# Design review: a minibinder against a Mucorales tRNA methyltransferase

The target is tRNA (guanine(9)-N(1))-methyltransferase from Mucorales, possibly a single domain of it.

Target sequence: MADTPSSRFGELPTLELPSFLEFLKLKNFPLKVYPSVYEPPRPTKDTLFIYGPGYRNNQASFDVDCLVIQMYLKFCGIDFQVNNINEPAASPSGKLPFLATVSGSIYNDQETVNWVKETRNLEKHLSNDKDREQAKAFVTLVETKLKAALLFSMWLEPLNANQTTYKSYYGHTPTPVNMIVSYKKQKEIVQSLLTDRDILVREEIYQDAAQTLEALSVKLGDQPYFFGSSEPTYIDAVIFSYLHSILSMPKIVDGDFPEEERKQAATLSKLARKHENLVKYAKAIYESWLK

Starting binder, 84 residues: GKSPYRPKSEKDAELMAKYILLYYDLMEEAGVLDDKAKEVVEKLYKDLKELTLDKVNKIIEENKDDPDANFAAKVFKELIKKKQ

Here is the predicted structure of the unmutated complex.
Amino acid sequence: MADTPSSRFGELPTLELPSFLEFLKLKNFPLKVYPSVYEPPRPTKDTLFIYGPGYRNNQASFDVDCLVIQMYLKFCGIDFQVNNINEPAASPSGKLPFLATVSGSIYNDQETVNWVKETRNLEKHLSNDKDREQAKAFVTLVETKLKAALLFSMWLEPLNANQTTYKSYYGHTPTPVNMIVSYKKQKEIVQSLLTDRDILVREEIYQDAAQTLEALSVKLGDQPYFFGSSEPTYIDAVIFSYLHSILSMPKIVDGDFPEEERKQAATLSKLARKHENLVKYAKAIYESWLK
Amino acid sequence: GKSPYRPKSEKDAELMAKYILLYYDLMEEAGVLDDKAKEVVEKLYKDLKELTLDKVNKIIEENKDDPDANFAAKVFKELIKKKQ
């Protein structure tokens, strides 16, 4: 029986620990451990489970995908509460956000949008087909080009990653486990960005973001909501969520960091701030819906 | 005195070995270990009784061109710091 430490290194992922080592399986290590099927308690009120609170205890999620759903539910007048669970393993899909309804249903992000439309009949939508098709095109542009820049800014600009992003997503997890999960996540982000390109070129990612922001600025003009809608719709939930995520990222002003790195960390925020009407739009929605 | 980063006894060495295996399992499950990173962890394990922050920092520098190996060494640097 030759069960030595060196013989284990090549095969460890599939082996159970010996019983005398089970104390190394901490209940919350590496993250909170949930059963393979986590069933949250049935809420007394429809509950959206998200990453949060936002920066500086903002009620808006710091995660853009969570914030899109959070804002869409608000715009559609859904009466719901938020749980800042901060643990995607709690979700059946392994992702946040998810909605748990009083009826006992669990919905991912897209299923939540469908639920608003088909079960609650509270969808806010644009009135004509041309505007709806153009809105889909803008959402696609944002979720490809602007999302790539947001992910790059959050995870691949070292100051943003180290001073803000890792702490937001994994600050509740003890070192060095938080290092392991952060590194795994960064690798996943790199792979997702490489799906559409052979190499990551920082300047091209931010140029695409700048062009996207300009297109949004021109399309919005001085209107309170996209396409001149009297109420915010799904496109506004998406665009606000991206603008808020970009603009609310904490500014790194500490003189302990080199100025050039601080400028690189602020690149995406500076691109967005060139468009005064987009800043005003995001501020107005924040004040009306998140204050 | 001794460096607070160095195991003093057989029991301390056994505890450090258990943490190395635990962190190896965690990194393997996370899918962050290439072949070089596994070699780094094996080296850290074999050198356990004489492991110091200086030696770990040298391993970090020696593996600066392999991100997974460099990262694995940094995880074990944190392990040594926690034993202080």

The site joins two stretches of the target. One lies near the N-terminus and includes Phe9, Leu24 and Phe29. The other runs from a loop at Thr175 and Pro176 into a helix bearing Met179, Ile180, Tyr183, Lys184 and Lys187. In the starting binder, helix 1 spans both, helix 2 meets the target's Phe9, and helix 4 follows the second stretch.

All structures and binding outcomes here are computer predictions, not measurements. Each trial mutates the running best and is compared with it.

## Helix 4 beside the target's Tyr183

Trial 1, P67I, is predicted to diminish binding. Isoleucine keeps the backbone hydrogen bond to the target's Tyr183 and adds side-chain packing there, while the binder moves. These contacts do not explain the loss, but proline may help shape the start of helix 4.

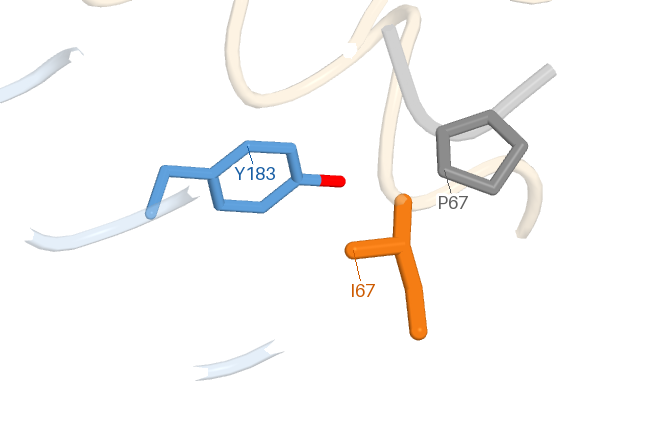
P67I beside the target's Tyr183, with the old side chain gray, the new one orange and target residues blue. Each close-up shows one of several predicted models, with close polar atoms joined by dashes; some don't hold up in repeat predictions, and the text doesn't count them.

In trial 2, D68V+F71L is predicted to bind far worse. The binder's Asp68 hydrogen-bonds to the target's Tyr183 and forms a salt bridge with Lys187, while its Phe71 rests against the target's Met179, Ile180 and Tyr183. The variant cannot be placed reliably. Valine lacks the charge and leucine the broad ring, so either could be responsible.

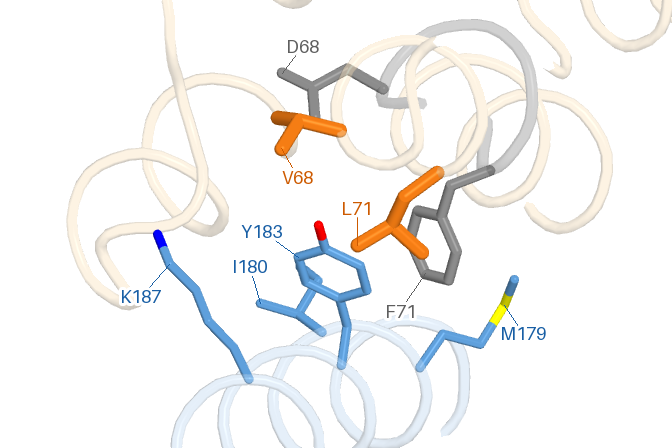
D68V+F71L with the target's Met179, Ile180, Tyr183 and Lys187.

## Helix 1 and the length of helix 4

Trial 3 combines Y24W+N70V and is predicted to diminish binding. The binder's Tyr24 lies against the target's Phe9, whereas its Asn70 has no consistent partner. The variant's placement is uncertain. Tryptophan may be too large for the spot, or valine may disturb helix 4.

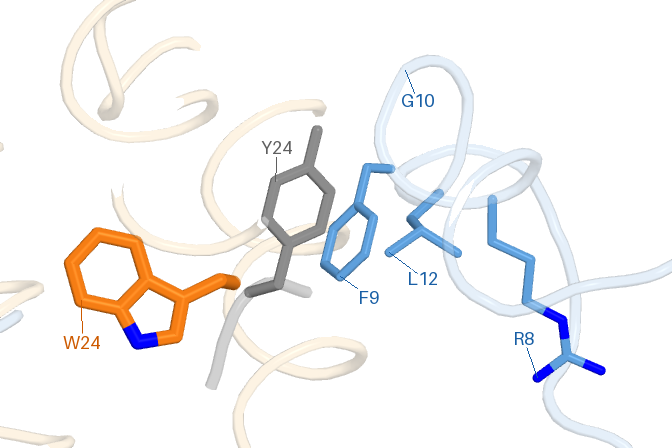
Y24W overlaid on the earlier pose, with the target's Arg8, Phe9, Gly10 and Leu12.

K82L, in trial 4, is predicted to diminish binding sharply. Near the end of helix 4, the binder's Lys82 touches the target's Thr175 and hydrogen-bonds to its backbone. Leucine yields no dependable binding arrangement, which suggests that a purely apolar side chain suits this loop edge poorly.

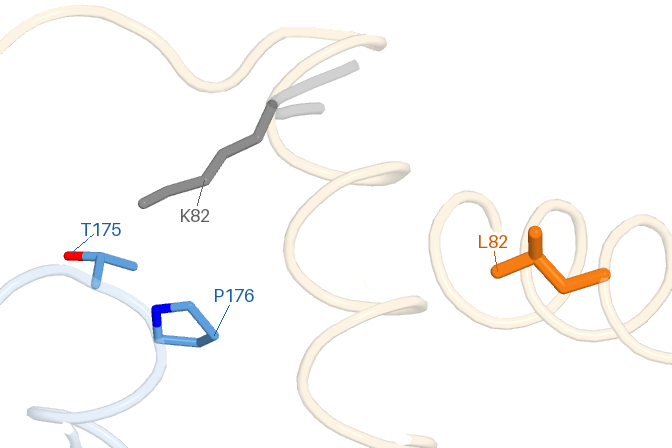
K82L overlaid on the earlier pose, with the target's Thr175 and Pro176.

Trial 5, K82Q+K83A, is predicted to boost binding and becomes the running best. Gln82 stays polar but only grazes the target's Phe20, Phe23, Thr175 and Pro176, so the lysine's hydrogen bond appears dispensable in this arrangement. Ala83 meets the target's Phe20, where Lys83 had no regular contact. The binder resettles, bringing its Leu15 against the target's Pro18. Shedding two charges near apolar residues may help, but neither mutation is tested alone.

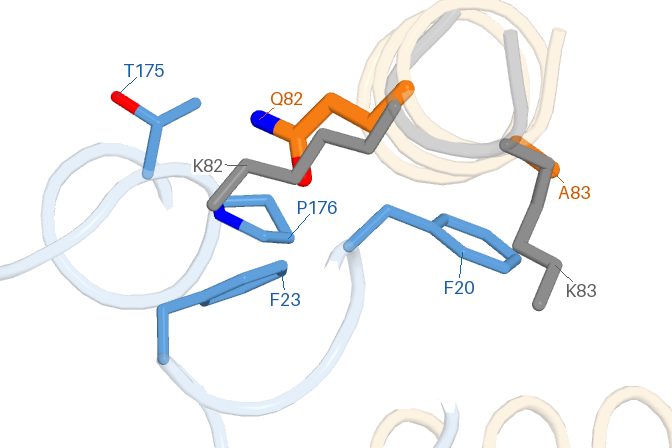
K82Q+K83A with the target's Phe20, Phe23, Thr175 and Pro176, the old binder overlaid on the new pose.

## Around the target's Pro176 and Ile180

With Y23E, trial 6 is predicted to bind far worse. The binder's Tyr23, in helix 1, bridges both stretches by contacting the target's Phe23, Leu24 and Pro176. The glutamate variant has no trustworthy pose, probably because a short, charged side chain cannot replace a ring among hydrophobic neighbors.

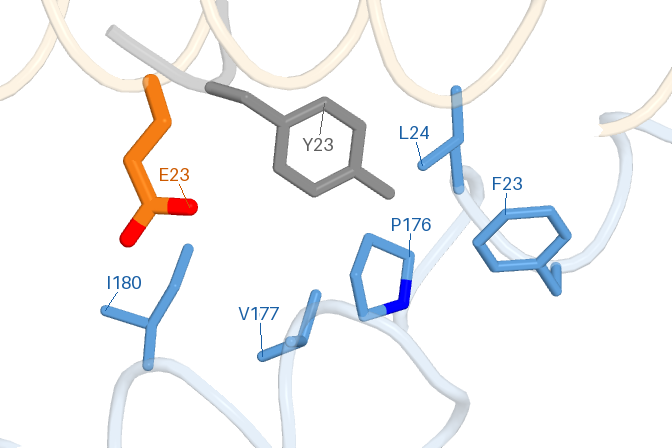
Y23E overlaid on the earlier pose, with the target's Phe23, Leu24, Pro176, Val177 and Ile180.

Trial 7, M27W+A30E, is predicted to bind worse. Further along helix 1, Met27 contacts the target's Ile180, and tryptophan loses that contact. Ala30 only skims the target's Ile180 and Lys184, while glutamate forms a salt bridge with Lys184. As the binder moves, its Val32 and Leu79 gain contacts, but its Tyr19 leaves the target's Leu21. The new salt bridge apparently does not offset the losses.

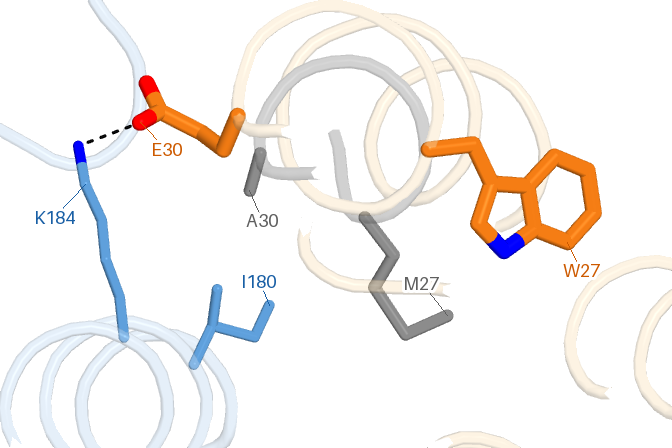
M27W+A30E with the target's Ile180 and Lys184.

In trial 8, F71Y is predicted to diminish binding greatly. Tyrosine hydrogen-bonds to the backbone of the target's Met179 and still contacts Met179 and Tyr183, but loses Ile180. The binder repositions and gains some contacts elsewhere, while its Leu15 and Tyr19 lose packing and its Pro67 loses the bond to the target's Tyr183. Accommodating the hydroxyl seems to pull the ring out of its hydrophobic seat.

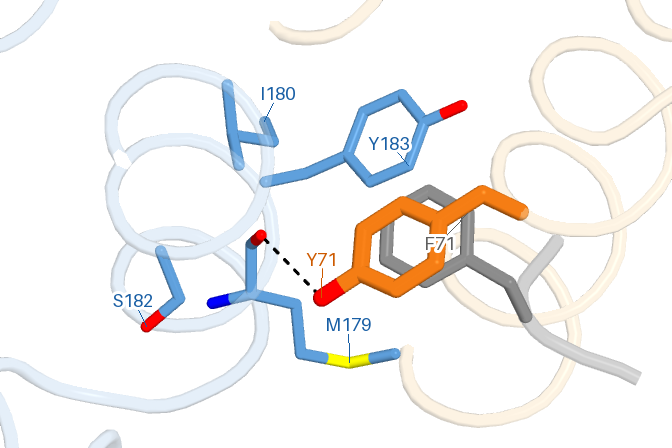
F71Y with the target's Met179, Ile180, Ser182 and Tyr183.

## Helix 1 and its neighbors across the site

E28Y, trial 9, is predicted to bind worse. Neither side chain at this helix 1 position holds a lasting contact with the target, so the contacts leave the result unexplained.

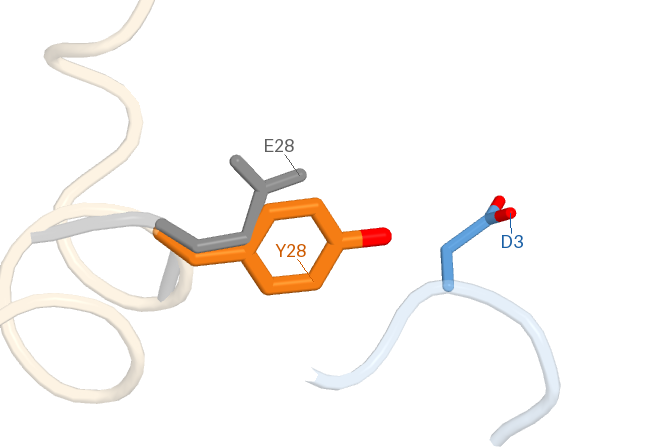
E28Y with the target's Asp3, the old binder overlaid on the new pose.

Trial 10, L22F, is predicted to bind better and is carried forward. In the running best, the binder's Leu22 has no persistent partner. Phenylalanine reaches the target's Leu15, and the binder's Leu79 also gains contact with the target's Pro176. The larger ring plausibly fills hydrophobic space that leucine leaves open.

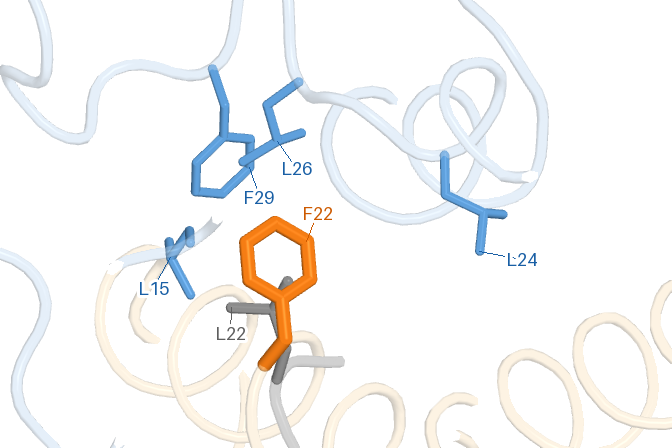
L22F with the target's Leu15, Leu24, Leu26 and Phe29.

For trial 11, M27L+E28D is predicted to bind far worse. Leucine still contacts the target's Ile180, and aspartate gives up only a faint touch on the target's Ser6. The binder shifts, its Met16 finding the target's Phe20 and its Val32 leaving the target's Lys184. These changes hardly explain so large a drop. Methionine's flexibility may matter, as may aspartate's weaker preference for helices.

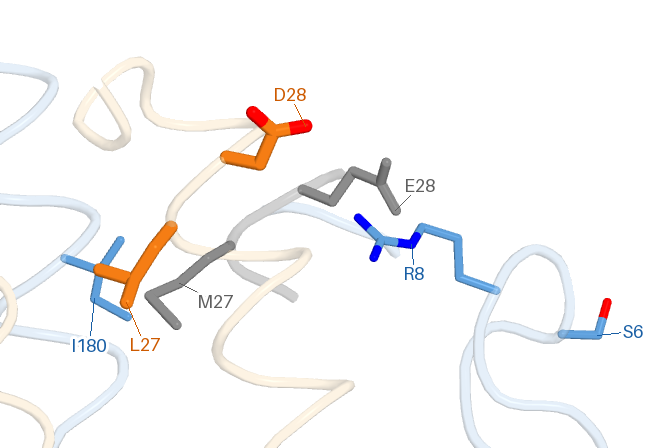
M27L+E28D with the target's Ser6, Arg8 and Ile180.

Trial 12 pairs L21W+Q82Y and is predicted to diminish binding substantially. Tryptophan keeps the contacts of the binder's Leu21 with the target's Phe9 and Leu12. Gln82 by now hydrogen-bonds to the backbone of the target's Thr175, and tyrosine replaces that bond with packing. The binder moves, and its Leu26 meets the target's Ile180. Either the lost bond or the added bulk could be costly.

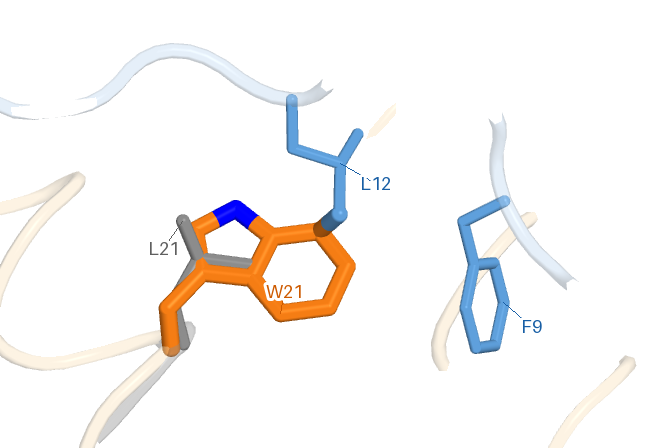
L21W with the target's Phe9 and Leu12, the old binder overlaid on the new pose.

## Tyr183 and the target's N-terminal stretch

P67W, in trial 13, is predicted to bind worse. Tryptophan only brushes the target's Tyr183, and the backbone hydrogen bond disappears, although the displaced binder brings its Leu26 to the target's Ile180. Isoleucine keeps that bond and also fares worse, so proline's rigid geometry is the likelier common factor.

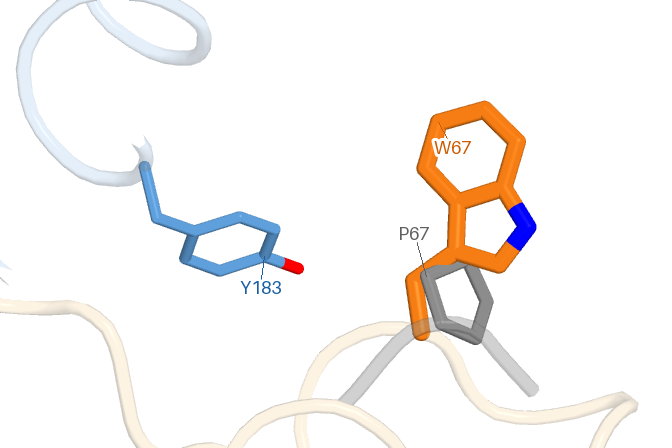
P67W with the target's Tyr183.

Trial 14, Y19R+K49Y, is predicted to boost binding and becomes the running best. In helix 1, arginine gives up Tyr19's contacts with the target's Leu17, Leu21 and Leu24 and makes no stable ones. In helix 2, Tyr49 meets the target's Phe9, where Lys49 had no fixed partner. The new aromatic pairing may favor the adjusted pose, but the credit cannot be divided between the mutations.

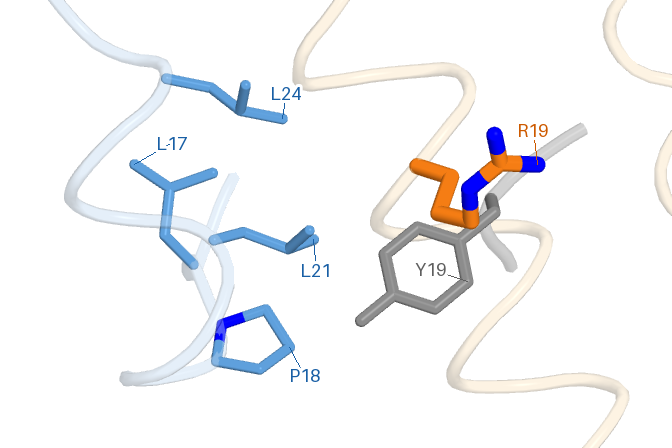
Y19R with the target's Leu17, Pro18, Leu21 and Leu24.

In trial 15, D25P is predicted to diminish binding. Both residues make only glancing contact with the target's Lys25. The binder moves, and its Gly31 gains a backbone hydrogen bond to the target's Lys187. Proline lacks the amide hydrogen needed within a helix, so it may distort helix 1.

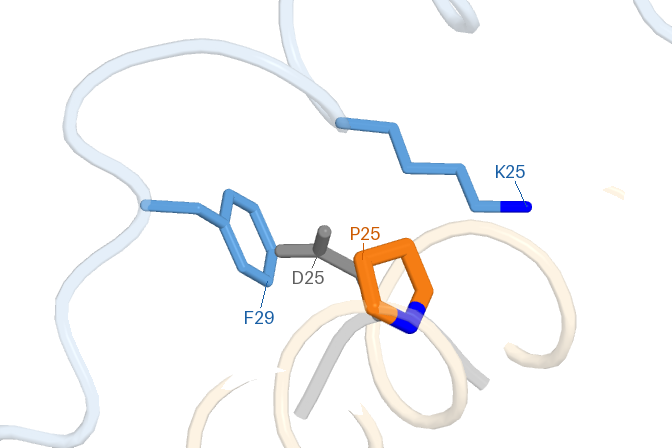
D25P with the target's Lys25 and Phe29, the old binder overlaid on the new pose.

## The resulting complex

The best design is that of trial 14, carrying Y19R+L22F+K49Y+K82Q+K83A. It is predicted to bind far better than the start, and its interface is modelled with confidence.

Final binder sequence: GKSPYRPKSEKDAELMAKRILFYYDLMEEAGVLDDKAKEVVEKLYKDLYELTLDKVNKIIEENKDDPDANFAAKVFKELIKQAQ

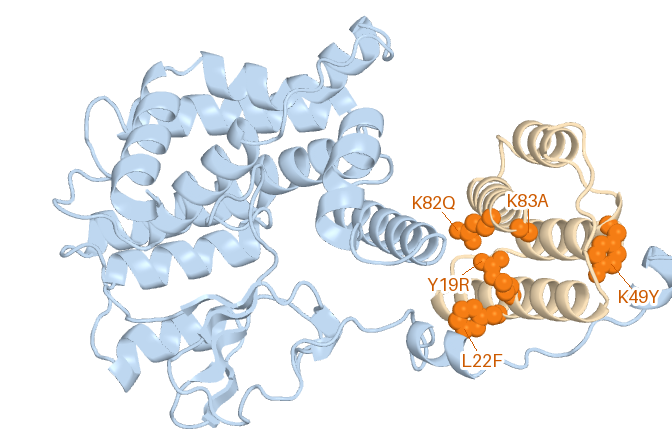
The final complex, with the target pale blue, the binder pale orange and side chains that differ from the start as orange spheres.

## What this target wants from a binder

The predictions favor aromatic side chains over the target's hydrophobic patches. In the final model, the binder's Phe71 covers the target's Met179, Ile180 and Tyr183, its Tyr23 meets Pro176 and Val177, and its Phe22 lies against Leu24 and Lys25. Single mutations support each of these choices. The binder's Tyr49 against the target's Phe9, and its Met27 against Ile180, are supported only by paired mutations.

Polar contacts flank this packing. The binder's Pro67 and Asp68 hydrogen-bond to the target's Tyr183, and Asp68 pairs with its Lys187. At the other end of helix 4, the predictions favor a flexible, polar residue at position 82, with glutamine, introduced alongside Ala83, bonding to the backbone of the target's Thr175.

In the binder, they disfavor an acid at 23, a proline at 25, a tyrosine at 28 or 71, a leucine at 82 and large hydrophobic replacements for Pro67. An added hydrogen bond or salt bridge is no assurance of better predicted binding, particularly when packing against the target's Ile180 is lost.